Q: The target is the PID domain of the Drosophila adapter protein ced-6: ISGHAVYLVKFFGNLSVDQPKGIEVVKEAIRKLQFAQQMKKAETGTQEKFKKLEITISIKGVAIQEPRTHKILHQFPLYNISYCADEKGVKKFFSFIAKTVKTQDGSDPTSNGHANGNGDGSAKVEESHECFVFISNKLASDITLTIGQAFDLAYRKYMDSTEKTNLSKAQQQINHLQQTVNV

The starting design is a 90-residue minibinder: SKEEEEDKQIEKILETLKNGLKKAELIYLDPKDRILAMAEGGHSKTMLKNIKKMEDLHNEHKSIFNNMKADYLRKKAERKERERLERERQ

Co-folded model of the target and the binder:
Amino acid sequence: ISGHAVYLVKFFGNLSVDQPKGIEVVKEAIRKLQFAQQMKKAETGTQEKFKKLEITISIKGVAIQEPRTHKILHQFPLYNISYCADEKGVKKFFSFIAKTVKTQDGSDPTSNGHANGNGDGSAKVEESHECFVFISNKLASDITLTIGQAFDLAYRKYMDSTEKTNLSKAQQQINHLQQTVNV
Amino acid sequence: SKEEEEDKQIEKILETLKNGLKKAELIYLDPKDRILAMAEGGHSKTMLKNIKKMEDLHNEHKSIFNNMKADYLRKKAERKERERLERERQ
Repeated sequence: ISGHAVYLVKFFGNLSVDQPKGIEVVKEAIRKLQFAQQMKKAETGTQEKFKKLEITISIKGVAIQEPRTHKILHQFPLYNISYCADEKGVKKFFSFIAKTVKTQDGSDPTSNGHANGNGDGSAKVEESHECFVFISNKLASDITLTIGQAFDLAYRKYMDSTEKTNLSKAQQQINHLQQTVNV
Repeated sequence: SKEEEEDKQIEKILETLKNGLKKAELIYLDPKDRILAMAEGGHSKTMLKNIKKMEDLHNEHKSIFNNMKADYLRKKAERKERERLERERQ
């Protein structure tokens, strides 16, 4: 696979969920977001326009970005992605659940995509699961497959590059230590 | 002794590597659970194939580690036998 894949989708919303996975968790999140949309329409008398965002997928993770500026709004390493749901289970929607971790001392800031100030910076660290929901018109299965490919490539790269290198270095170090009696 | 210190260093290297392989196993198992919880049908078949590839690669690396550890333990036993025989000659 090349370096990354980009999908242009409409952002439906996001909310915290109490389970890291499950189609029923996603369906409930969608129902809540749909209800919030209906309540807002009733209050304002207008149908909300959905913002177009990019989902960028690579071995580094999944990022949600603005289309023109490519500004990263959210960014998650792959190991924080706990679930994806495509249109078969949640018609017209693509969604994923990700663990968010914020830290006051910067020890593991997975929800802050960079050192820029776009993150809230309010600093209280708490782990939570966040369900992101998009309208994707037939892209959901492609996005899901691409995330799966990213997991495969990232893990294979880790095992082929990092673990294989560690094994090789360990063998070299052991050989070196055992050479003390070599003439 | 120098050889005891070298054995401690080698055993530390092997333990560090073992812990790294355990961590890699957890990393692969966690994605397996997440991917299996995704959509049904054709997507699951492709993702199961990818999970199998990851499992096979991990098992290959475990085999390399096991061989490395076994080779070290064999050489350590041979060295200890030589040292015992040398003490008997003195």

How does it sit?

A: Two binder helices lie along the target's helical stretch from Ser141 to Gln178, while the end of the first meets the target strand at Ser82 to Cys84. All structures and binding changes here are computed, not measured.

Q: Do Gln9 to Lys and Met47 to Leu make it a weaker binder?

A: Yes, probably weaker in the prediction, so neither is kept. Position 9 still touches target Leu177, while position 47, in the second helix, trades target Thr144 for Gly148. Neither replacement can be blamed alone.

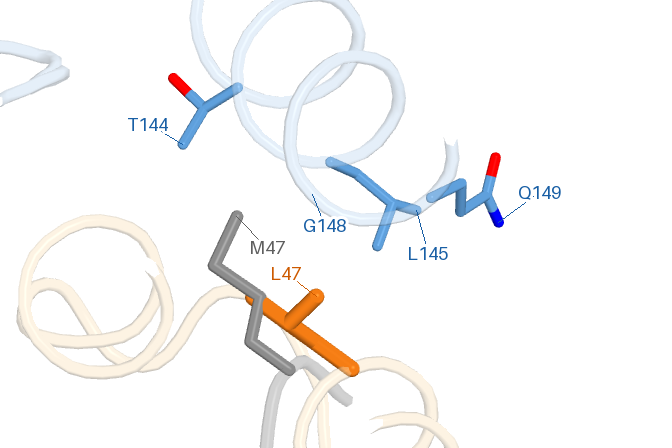
Met47 to Leu near target Thr144, Leu145 and Gly148, with the old side chain gray, the new orange and target residues blue. Each close-up shows one of several predicted models, with close polar atoms joined by dashes; a bond that most other predictions lack is treated as absent in the text.

Q: Is Phe65 to Tyr likely to strengthen binding?

A: No, it is predicted to be neutral and is set aside. Either ring only grazes target Leu167, so the added hydroxyl seems to have little to do.

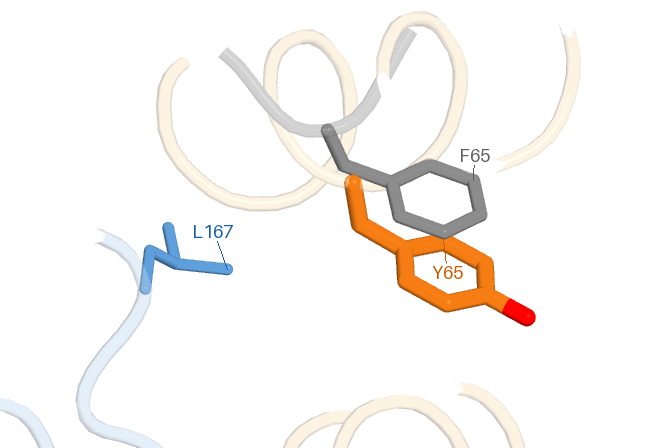
Phe65 to Tyr beside target Leu167.

Q: Is Ala37 to Tyr favourable or unfavourable?

A: Unfavourable for predicted binding, and it is dropped. Ala37 makes a backbone hydrogen bond to target Tyr83. A bulky ring may crowd that strand, but the new pose is too uncertain to tell.

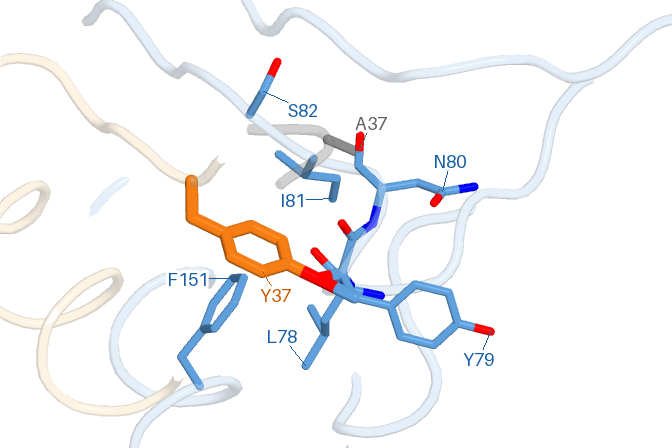
Ala37 to Tyr near target Tyr79, Ser82 and Phe151, with the old binder laid onto the new pose.

Q: True or false: Ile35 to Leu with Lys53 to Asn would cost some binding.

A: False; predicted binding is retained, though neither is adopted. Leucine offers target Phe151 a similar hydrophobic surface, and position 53 still only brushes target Asp152.

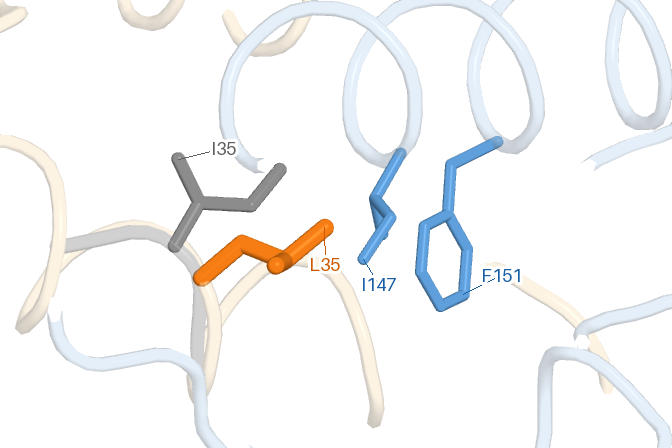
Ile35 to Leu beside target Ile147 and Phe151.

Q: Do Glu6 to Val and Arg34 to Lys weaken the interaction?

A: No, the modelled interaction tightens, and this becomes the working design. Val6 keeps target Leu177 and adds Val181, both suitably nonpolar. Further along the first helix, Lys34 stays against target Ser82 and hydrogen-bonds to the target's Tyr79 backbone. Either replacement could be responsible.

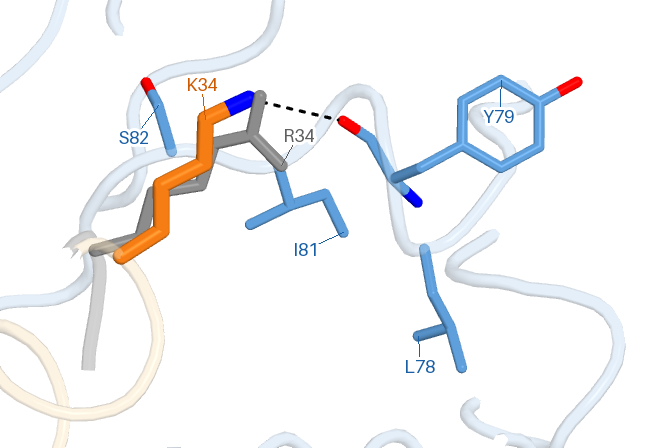
Arg34 to Lys near target Tyr79, Ile81 and Ser82.

Q: Do His58 to Leu and Phe65 to Tyr leave binding intact?

A: Yes, and predicted binding improves greatly, so both are kept. His58 touched target Met159 and hydrogen-bonded to Glu163; Leu58 only skims target Tyr155 and Met159, while binder Ala24 gains contact with all three. Tyr65 remains peripheral and was neutral earlier, which points to Leu58, perhaps because it lets the first helix settle differently.

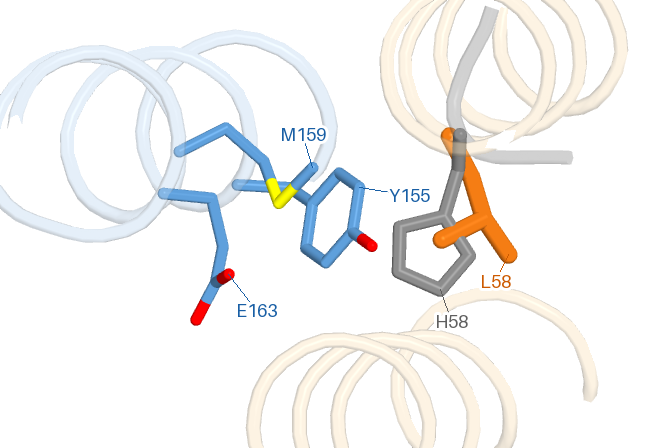
His58 to Leu near target Tyr155, Met159 and Glu163.

Q: Do Glu40 to Leu and Asn50 to Ser make a weaker binder?

A: Yes, far weaker by prediction, and both are dropped. Glu40 had no steady partner, whereas Leu40 meets target Ala85, Asp86 and Gly89. Position 50 trades light contacts around target Asp152 for Phe151. The pose shifts, so the new contacts may come at the expense of the wider fit.

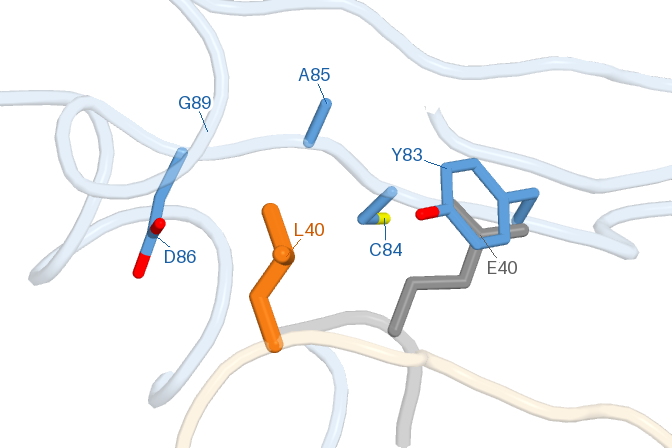
Glu40 to Leu near target Ala85, Asp86 and Gly89, with the old binder laid onto the new pose.

Q: Is Val6 to Ser likely to strengthen binding?

A: No, it is expected to weaken it greatly, so Val6 stays. Serine hydrogen-bonds to the target's Leu177 backbone but gives up valine's packing against Leu177 and Val181. This patch appears to reward hydrophobic cover.

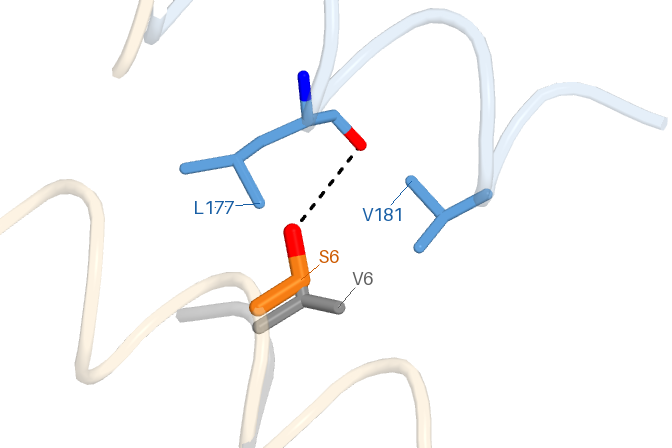
Val6 to Ser near target Leu177 and Val181, with the old binder laid onto the new pose.

Q: Is Lys23 to Glu with Lys53 to Asn favourable or unfavourable?

A: Neither; the prediction looks neutral, and the working design stands. Position 23 hardly reaches target Tyr158 with either charge. Asn53 hydrogen-bonds to target Asp152 where lysine rested against it, possibly an even trade.

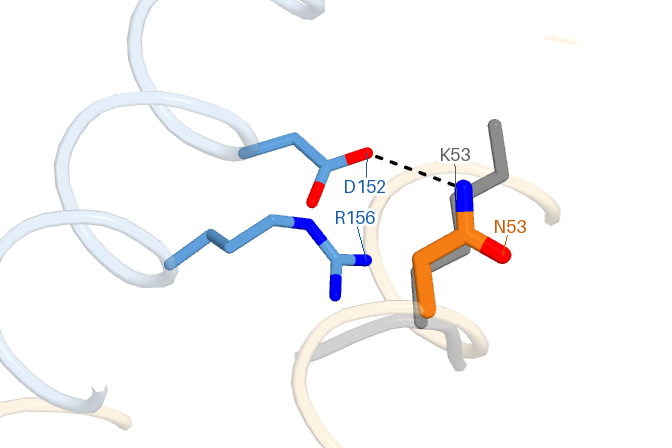
Lys53 to Asn near target Asp152 and Arg156.

Q: True or false: Met47 to Leu alone would cost some binding.

A: False; it gains slightly in predicted binding and is kept. Methionine touched target Thr144 and Gly148, whereas leucine rests on Leu145, perhaps a better hydrophobic match. The earlier probable loss may therefore reflect Lys9 or the different background.

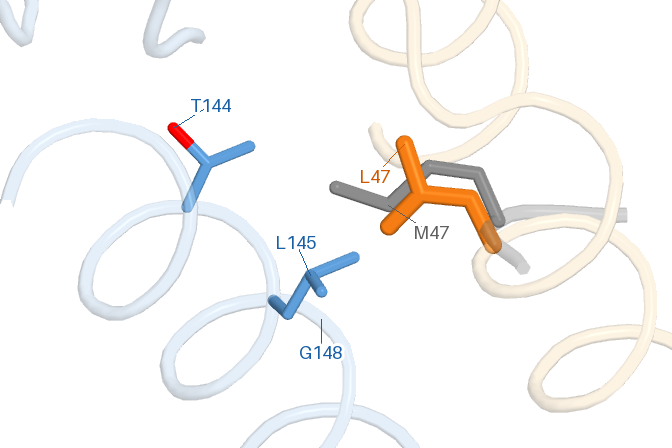
Met47 to Leu near target Thr144, Leu145 and Gly148.

Q: Do Glu3 to Ala and His61 to Ala weaken the interaction?

A: No, the computed interaction is essentially unaffected, and neither is adopted. Glu3 met target Val181, and His61 met target Met159, Glu163, Lys164 and Leu167. The alanines retain only glancing contacts, suggesting that this packing is dispensable or offset elsewhere.

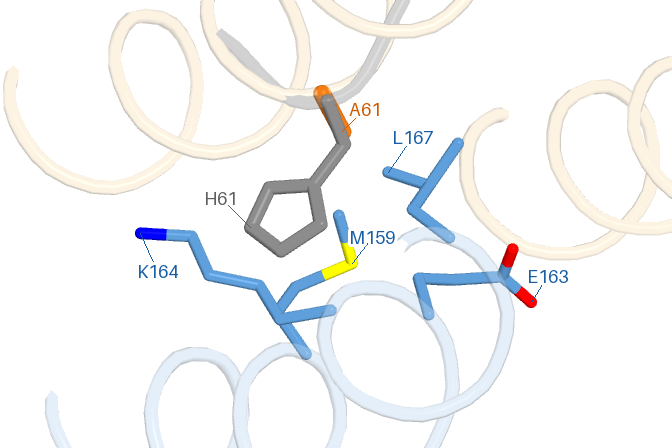
His61 to Ala near target Met159, Glu163, Lys164 and Leu167.

Q: Do Gly20 to Arg and Ala39 to Ser leave binding intact?

A: No, they impair predicted binding and are dropped. Arg20 forms a salt bridge with target Glu163, which glycine scarcely reached, while position 39 has no steady partner either way. Binder Ala24 and Ile27 lose contacts with target Tyr155, which may outweigh the bridge.

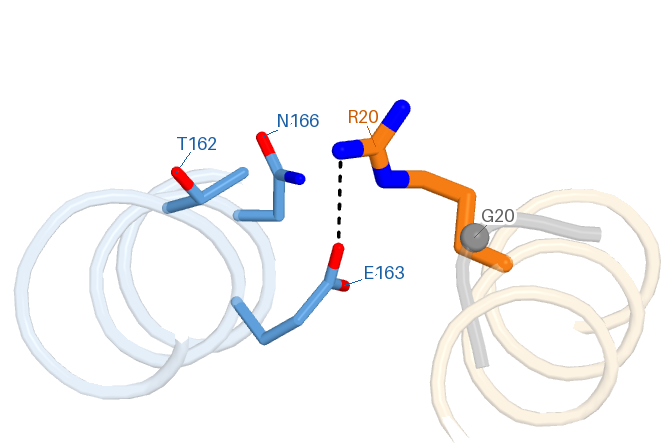
Gly20 to Arg near target Glu163 and Asn166.

Q: Do Leu17 to Met and Lys34 to Tyr make a weaker binder?

A: Yes, a far weaker one as modelled, so neither is kept. Met17 retains target Leu167 and Ala170 but loses Asn166. Tyr34 gives up lysine's hydrogen bonds to the target backbone at Tyr79 and Ile81, instead touching target Pro20 and Lys21 and pairing backbones with Tyr83. The pose shifts, possibly because the ring fits poorly where lysine sat.

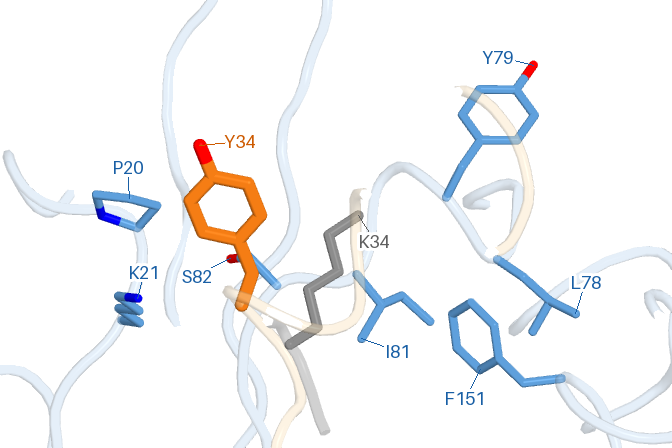
Lys34 to Tyr near target Pro20, Lys21, Tyr79 and Ser82.

Q: Are Lys34 to Arg and Ala37 to Ser likely to strengthen binding?

A: No, they are predicted to weaken it and are dropped. Arg34 keeps the hydrogen bond to target Tyr79 but loses Ile81 and Ser82. Ser37 stays on target Tyr83 and adds a hydrogen bond to Lys21. Lysine's compact tip may suit this site better, though serine could share the blame.

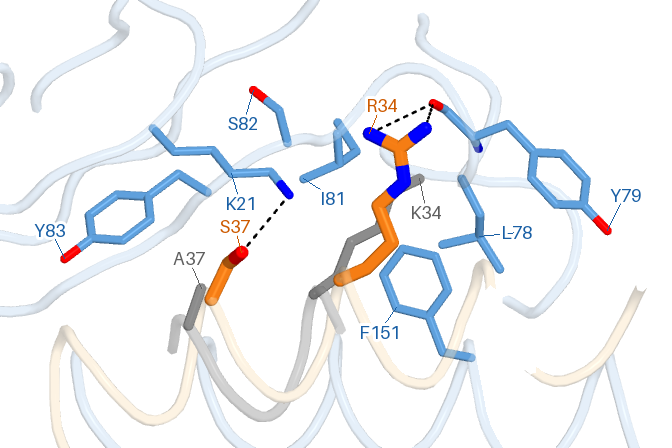
Lys34 to Arg and Ala37 to Ser near target Lys21, Tyr79, Ile81 and Tyr83.

Q: Is Tyr28 to Phe with Met38 to Asn favourable or unfavourable?

A: Strongly unfavourable for predicted binding, and neither is kept. Phe28 retains target Tyr155 and adds Ala154 and Tyr158. Asn38 hydrogen-bonds to the target's Cys84 backbone but loses methionine's reach to Thr144. Lost hydrophobic packing is a plausible cause, though the missing hydroxyl at position 28 may also matter.

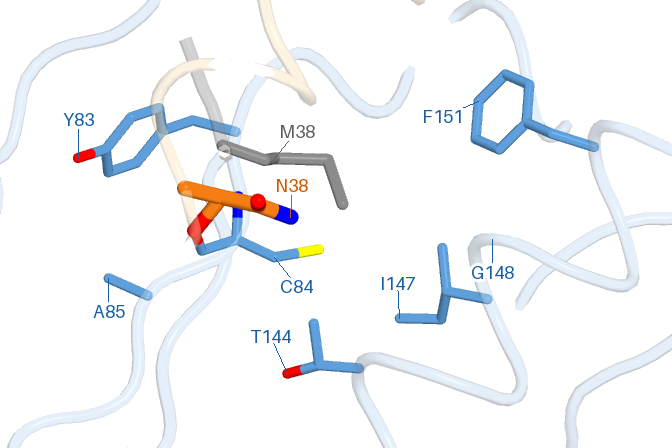
Met38 to Asn near target Tyr83, Cys84 and Thr144.

Q: Which design is best overall?

A: The one carrying Glu6 to Val, Arg34 to Lys, Met47 to Leu, His58 to Leu and Phe65 to Tyr. Its interface is confidently modelled, and it is predicted to bind far better than the start: SKEEEVDKQIEKILETLKNGLKKAELIYLDPKDKILAMAEGGHSKTLLKNIKKMEDLLNEHKSIYNNMKADYLRKKAERKERERLERERQ

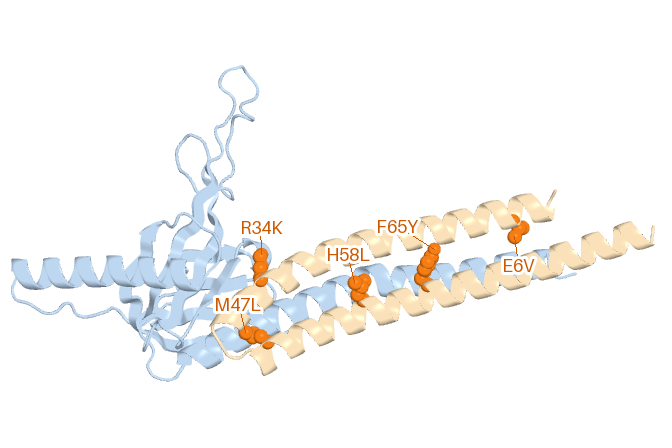
The final complex, with the target pale blue, the binder pale orange and side chains that differ from the start as orange spheres.

Q: What does this target want from a binder?

A: The predictions favour hydrophobic cover along its helical stretch, most clearly binder Val6 against target Leu177 and Val181, with a slight preference for leucine at 47. Binder Ile10, Ile13, Leu17 and Met54 extend that surface. Paired replacements suggest leucine at 58, lysine at 34 to bond with the target backbone, and a long nonpolar side chain at 38. Binder positions 3, 23, 53, 61 and 65 appear more tolerant.

The predictions argue against serine at 6, a bulky ring at 37, and replacements that gain a local contact while shifting the pose or loosening the first helix from target Tyr155.